Ranking nanobody mutants against a DUF6998 domain-containing protein

The target was a DUF6998 domain-containing protein: MNALKKSGIVRTYNSPVGDYAEWLVSTKMNFKLEKNSKKGYDAWDPETGLKYQIKSRWMHPGKNSRQLNVIRNYEDCQFDYLIAIIFSRDFEVSEAYLIPHDLITKYFPMNTHQNGIVVTVAGDFLKDPEIKDITKLLL

The starting nanobody, numbered sequentially like the target, was: QWQLVESGGGLVQAGGSLRLSCTASGFTYIILMYGWYRQTAGNEREWVAFIFLDGSTYYADSVKGRFTISRDNAKNTVYLQMNSLKPEDTAVYYCAAVTEDGEEASWGQGTPVTVSS

Modelled complex:
Amino acid sequence: MNALKKSGIVRTYNSPVGDYAEWLVSTKMNFKLEKNSKKGYDAWDPETGLKYQIKSRWMHPGKNSRQLNVIRNYEDCQFDYLIAIIFSRDFEVSEAYLIPHDLITKYFPMNTHQNGIVVTVAGDFLKDPEIKDITKLLL
Amino acid sequence: QWQLVESGGGLVQAGGSLRLSCTASGFTYIILMYGWYRQTAGNEREWVAFIFLDGSTYYADSVKGRFTISRDNAKNTVYLQMNSLKPEDTAVYYCAAVTEDGEEASWGQGTPVTVSS
């Protein structure tokens, strides 16, 4: 029963919250889910060919951060857009945004050694006119 | 620490049925969502079905119409009724849970299902 309880991050596999977010996007936006995690995107739109990374954060009791999990291999440019979802305490979609890939480095530092970047869904970032509020699409 | 224990797997012929169970214990909060996942050799673990506290259910396309997820909140147990089983359903099945206080369950040890042709 190794590190089972510790990290809360048995996330080298799948997270139920993340899996639900991907299903929600695929169903509401008519995207196809990519099963191969090495592709660098989670879903794609069969009509446009555009590729999407999907990240979510559940604001459960005690959660104070709107920081998403790291986007690995960001410089490989394997997706066109990030869909960021904030779930309310009741596990309902509170906010959702469509964020162009290249916009992310304007606001968040890139760790070029690890090829990763972390997005926080807050502040002046969300006021950028290239970001679309897509909350109603996921309701 | 809370834990999840899967059971009900076994060997069954194609066209047959199995009912999997997963019991959650050692927690103090209501479970908002249960999920079933499965993993075949050499592949990543894939989701199969979700069920929420309000009874809403969601299924992967590969199992829709054949599998049914249900929950018994009094027993903190989730079930997966698997009908019309196919050899491609052969996998180790795992359950997962998300509690209302934000704990996401780690996987149990899984329950093997083998569907012979």
């Amino acid at each position: 029963m190794n590190a089972l309880k510790k990290s809360g991050i048995v996330r080298t596999y799948n997270s139920p919250v993340g899996d639900y977010a991907e299903w929600l996007v695929s169903t509401k936006m008519n995207f196809k889910l990519e099963k191969n995690s090495k592709k660098g995107y989670d879903a794609w739109d069969p009509e446009t060919g555009l590729k999407y990374q999907i990240k979510s954060r559940w604001m459960h009791p005690g959660k104070n951060s709107r920081q998403l999990n790291v986007i690995r291999n960001y410089e490989d440019c394997q997706f066109d857009y990030l869909i960021a979802i904030i779930f309310s305490r009741d596990f309902e979609v509170s906010e959702a945004y469509l964020i162009p890939h290249d916009l992310i480095t304007k606001y968040f530092p890139m760790n070029t050694h690890q090829n990763g970047i972390v997005v926080t869904v807050a502040g002046d970032f969300l006021k950028d006119p290239e970001i679309k509020d897509i909350t109603k699409l996921l309701l | 620490q809370w834990q999840l224990v899967e059971s009900g797997g076994g060997l069954v012929q194609a066209g047959g049925s199995l009912r999997l169970s997963c019991t959650a214990s050692g927690f103090t909060y209501i479970i908002l969502m249960y999920g079933w996942y499965r993993q075949t050799a050499g592949n990543e673990r894939e989701w199969v079905a979700f069920i929420f506290l309000d009874g809403s259910t969601y299924y992967a396309d590969s199992v829709k119409g054949r599998f049914t997820i249900s929950r018994d909140n009094a027993k903190n147990t989730v079930y997966l009724q698997m009908n019309s089983l196919k050899p491609e359903d052969t996998a180790v099945y795992y359950c997962a849970a998300v509690t209302e206080d934000g704990e996401e369950a780690s996987w149990g040890q899984g329950t093997p299902v083998t569907v012979s042709s």

All structures and changes in binding described here were computed, not measured.

With G102S in place in the binder's CDR3, predicted binding fell. Gly102 had only grazed the target's Trp58 and His60, and the serine mutant could not be placed reliably, so its contacts offered no explanation. The loop may have needed a backbone shape that glycine adopts more easily than serine. The starting design remained the current lead.

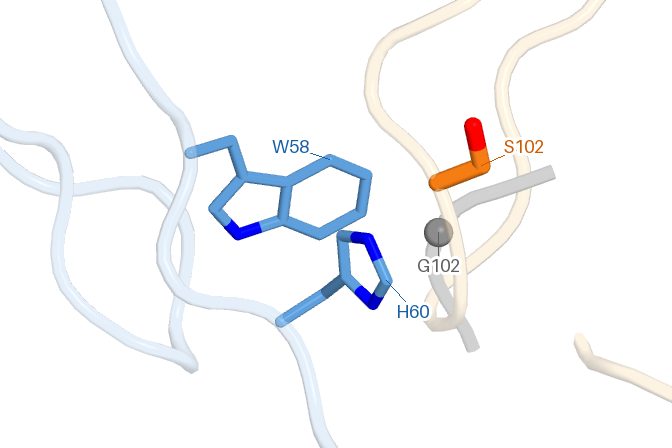
G102S is laid onto the earlier design's pose, with the old residue in gray, the new side chain in orange and the target's Trp58 and His60 in blue. Only one of the repeated predictions is pictured each time, with dashes for its possible hydrogen bonds; the text goes by what most predictions agree on, which may be fewer bonds.

After D101E, also in CDR3, the binder was predicted to hold the target more tightly than the current lead did. Asp101 had made a backbone hydrogen bond to the target's His60. Glu101 kept that bond and also rested against the target's Pro61, suggesting that one more methylene gave useful reach without altering the charge. This mutant became the current lead.

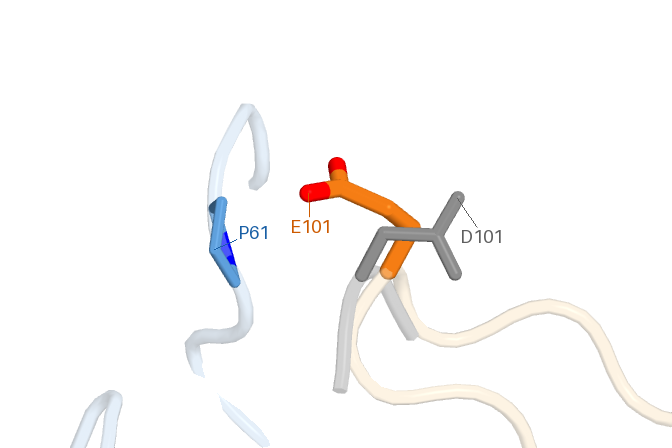
D101E is shown beside the target's Pro61.

The Y58K change in CDR2 seemed, in the model, to help greatly. The binder's Tyr58 had lain against Tyr20 and Trp23 on a target helix, whereas Lys58 leaned on the target's Phe91 and formed a salt bridge with Glu92. Lysine suits such a spot because its hydrocarbon stem can cover a ring while its charged tip meets a carboxylate.

The pose shifted too. The binder's Leu32 traded the target's Phe91 for His60, and its Met33 traded the target's Pro16 for Trp58. The hydrogen bond from the binder's Tyr37 moved from the target's Asp19 to the backbone of Pro16. The gain may therefore have reflected both the charge pair and the new seating. Y58K joined D101E in the current lead.

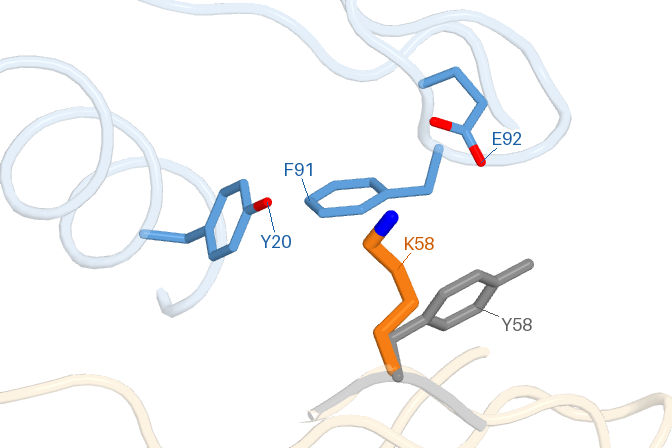
Y58K is shown with the target's Tyr20, Phe91 and Glu92, with the old binder laid onto the new pose.

By the model's reckoning, the CDR3 mutant A97V+A105L was a weaker binder than the current lead. Position 97 only brushed the target's Pro16 as either alanine or valine. Ala105 had sat against that proline, but Leu105 found no lasting contact and the pose moved. The added bulk may have fitted poorly, though neither mutation could be blamed alone. Both were dropped.

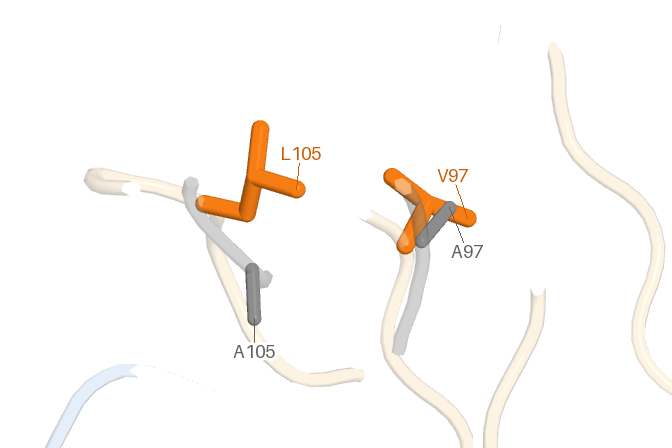
A97V+A105L is shown with the old binder laid onto the new pose and no target residue near enough to draw.

With L32Y in CDR1, computed binding declined. Leu32 had touched the target's Trp58 and His60, and Tyr32 kept both while reaching Pro61 as well. The contacts did not explain the loss, although a rigid ring with a polar tip may have been harder to accommodate than leucine. Leu32 stayed.

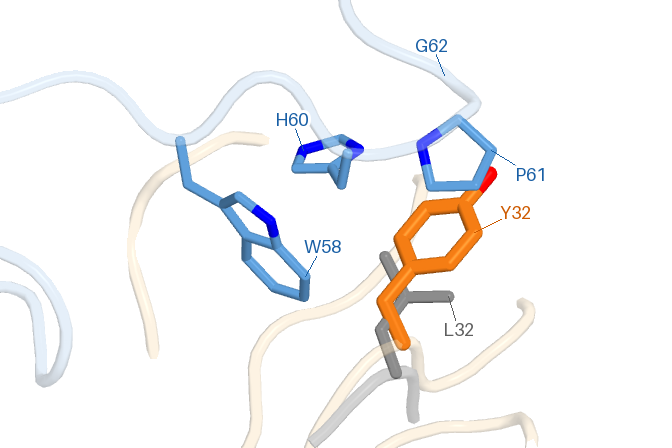
L32Y is shown with the target's Trp58, His60, Pro61 and Gly62.

After F52W in CDR2, the modelled grip on the target was far looser than that of the current lead. Phe52 had nestled against two aromatic target residues, Trp58 and Phe91, while the tryptophan mutant had no trustworthy pose. A reasonable inference was that the site had room for a single ring but not the larger indole. Phe52 was kept.

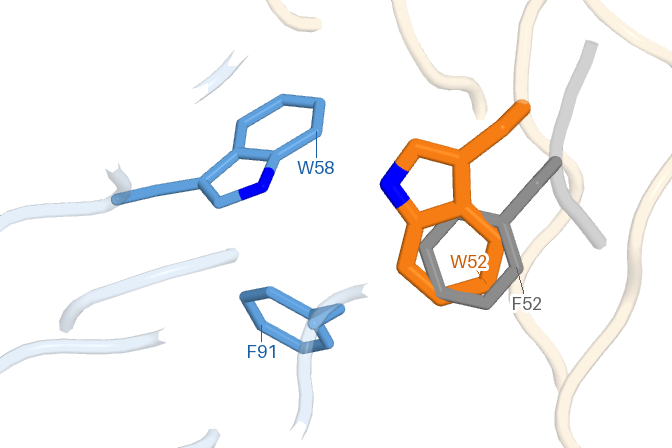
F52W is shown with the target's Trp58 and Phe91.

The L32Y+G102S combination appeared to hurt predicted binding. Tyr32 again added the target's Pro61 to the leucine's contacts with Trp58 and His60, and binder position 102 made no consistent contact as glycine or serine. Each mutation had been unfavorable separately, and pairing them brought no rescue. The current lead was unchanged.

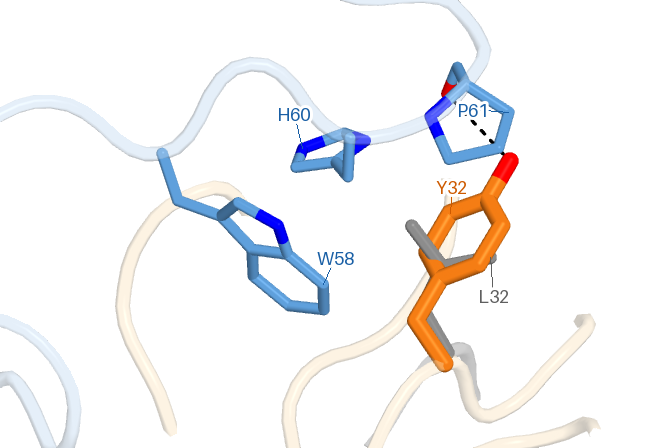
L32Y, from the double mutant, is shown with the target's Trp58, His60 and Pro61.

The model rated the CDR1 mutant M33F a much weaker binder than the current lead. Met33 had lain against the target's Trp58. Phe33 touched both Trp58 and Pro16, but the pose shifted and the binder's Tyr37 lost its packing against the target's Asp19. Methionine can bend to fit a space, whereas the stiff ring may have won its extra contact by displacing the binder. Met33 was retained.

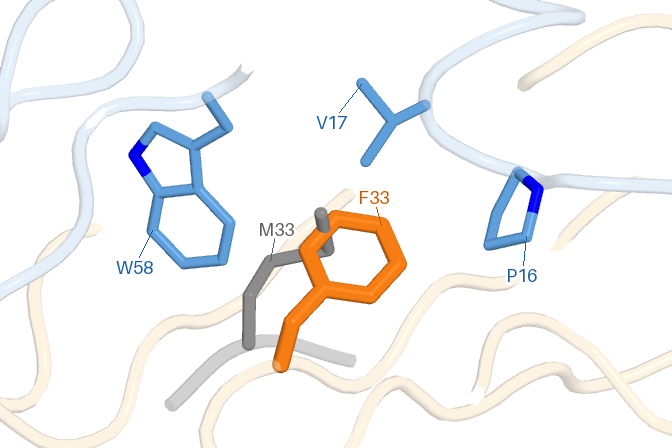
M33F is shown with the target's Pro16, Val17 and Trp58.

With I30E+G102E in place, predicted binding rose. Position 30, in CDR1, had no stable contact before or after. In CDR3, where Gly102 had also lacked a steady partner, Glu102 formed salt bridges with the target's Arg57 and Lys63. The pose adjusted, bringing the binder's framework Trp107 against the target's Asp19. A carboxylate meeting two basic side chains was the likelier source of the gain, but a contribution from Glu30 could not be excluded. Both mutations entered the current lead.

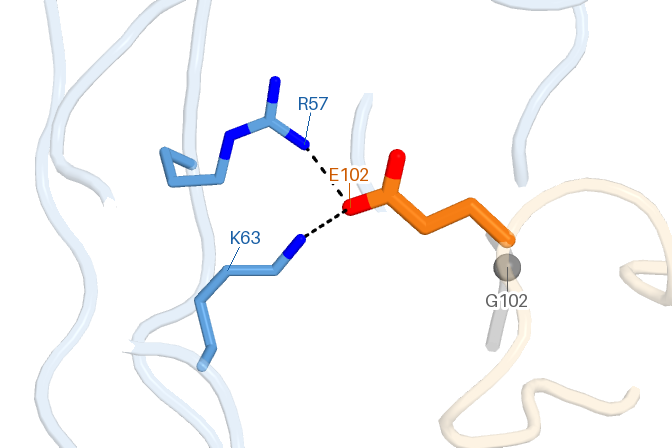
G102E is shown with the target's Arg57 and Lys63.

After E100Q in CDR3, the binder was expected to hold on far more loosely than the current lead. Both glutamate and glutamine merely skimmed the target's His60, so direct contact said little. However, the pose moved and the binder's Glu102 lost its salt bridge to the target's Lys63. Since glutamine keeps the size but removes the charge, Glu100 may have helped to position the loop or attract the basic patch. It was kept.

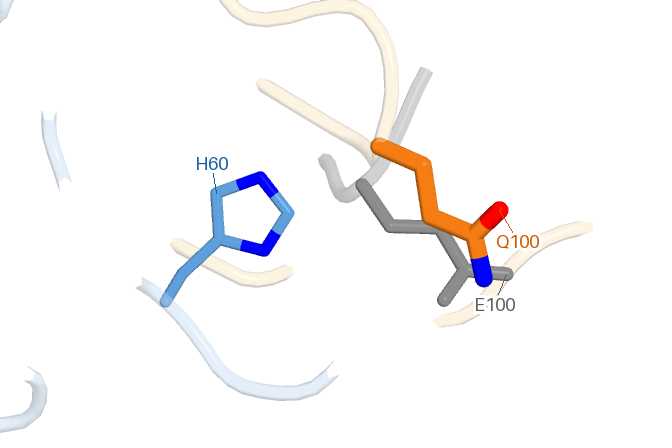
E100Q is shown beside the target's His60.

The K58Y change, which restored the starting CDR2 residue, seemed to hurt badly in the prediction. Lysine's contact with the target's Phe91 and its salt bridge to Glu92 disappeared, and tyrosine returned to the target's Tyr20 and Trp23 in a different pose. The preference for Lys58 thus held with Glu30 and Glu102 present, and the lysine stayed.

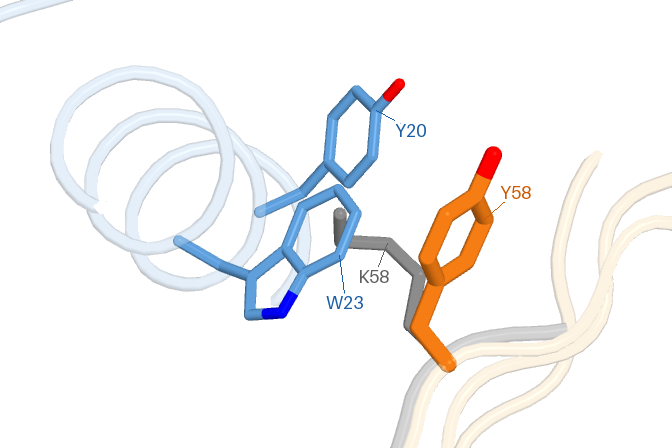
K58Y is shown with the target's Tyr20 and Trp23, with the old binder laid onto the new pose.

By the model's estimate, the K58H mutant was a far weaker binder than the current lead. No dependable pose emerged, so its contacts could not be read. Histidine is shorter than lysine and mostly uncharged at neutral pH, so, like tyrosine, it probably could not replace the salt bridge to the target's Glu92. The mutation was set aside.

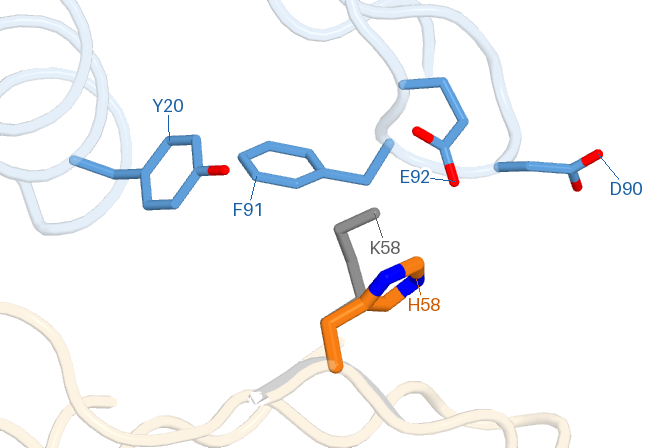
K58H is laid onto the earlier design's pose, with the target's Tyr20, Asp90, Phe91 and Glu92.

With E102R in CDR3, computed binding dropped. Glu102 had paired with the target's Arg57 and Lys63, while Arg102 settled on no partner, as might be expected of a positive side chain facing like charges. The pose shifted and the binder's neighboring Glu103 took over both salt bridges. That may have softened the loss, and it again pointed to a patch that favored an acid. Glu102 remained.

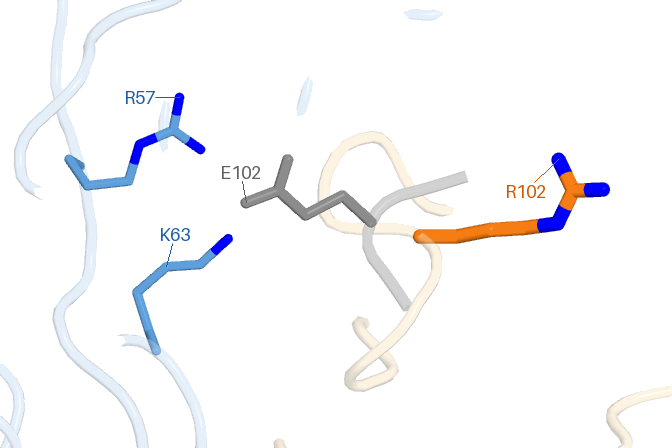
E102R is shown with the target's Arg57 and Lys63.

After V98W in CDR3, the predicted hold was much looser than the current lead's. Val98 had fitted against the target's Pro16 and Trp58. Trp98 reached Ser15 and Val17 as well, but the binder moved and its Glu102 lost the bridge to the target's Lys63. As with M33F, a bigger side chain apparently gained local contact at the expense of the wider fit. Val98 was retained.

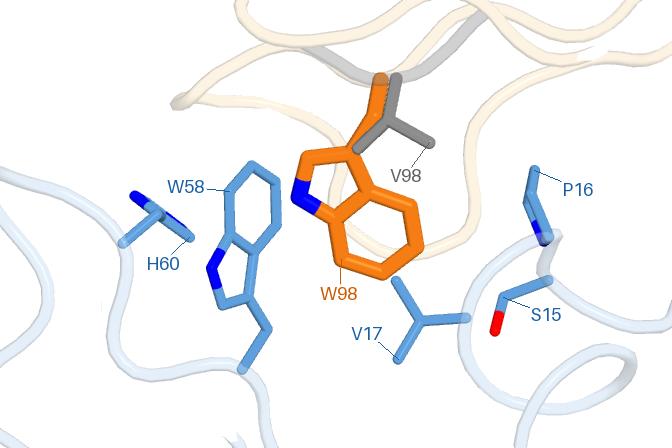
V98W is shown with the target's Ser15, Pro16, Val17, Trp58 and His60.

The E104L+S106V change in CDR3 seemed to harm modelled binding. Glu104 had no persistent contact in the current lead, and Leu104 only grazed the target's Ile9. Ser106 had brushed the target's Pro16, while Val106 held no contact. The pose shifted, letting the binder's Glu102 touch and hydrogen bond to the target's His60. These contacts did not clearly explain the loss or single out either mutation, though neither hydrophobic side chain found much target surface to cover. Both were dropped.

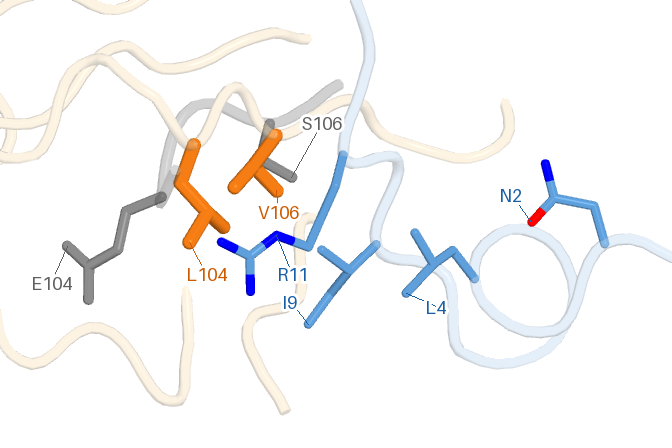
E104L+S106V is shown with the target's Asn2, Leu4, Ile9 and Arg11.

The best design overall carried I30E+Y58K+D101E+G102E and was predicted to bind far better than the start, with moderate confidence in its modelled interface. Its sequence was: QWQLVESGGGLVQAGGSLRLSCTASGFTYEILMYGWYRQTAGNEREWVAFIFLDGSTKYADSVKGRFTISRDNAKNTVYLQMNSLKPEDTAVYYCAAVTEEEEEASWGQGTPVTVSS

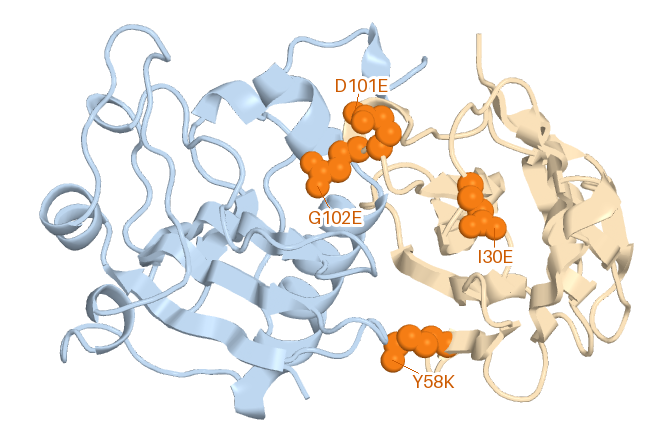
The whole final complex is shown with the target in pale blue, the binder in pale orange and the side chains that differ from the start as orange spheres.

The predictions favored a hydrophobic center of modestly sized side chains. The binder's Leu32, Met33, Phe52 and Val98 gathered around the target's Trp58, while its Ala96, Val98 and Trp107 covered the target's Pro16. The binder's Trp47, Phe50 and Phe52 together met the aromatic surface of the target's Tyr20, Trp23 and Phe91. The framework added polar support, with Tyr37 hydrogen bonding to the backbone of the target's Pro16 and Arg45 pairing with the target's Asp19.

Around that center, the predictions favored matched charges: lysine at binder position 58 for the target's Glu92, and glutamate at 102 for the target's Arg57 and Lys63. They also preferred glutamate to glutamine at binder position 100, and to aspartate at 101. They disfavored bulkier aromatics at 32, 33, 52 and 98, tyrosine or histidine at 58, serine or arginine at 102, and the paired hydrophobic replacements tried in CDR3. Against this target, the model rewarded a compact core flanked by complementary charges more than extra contact from larger rings.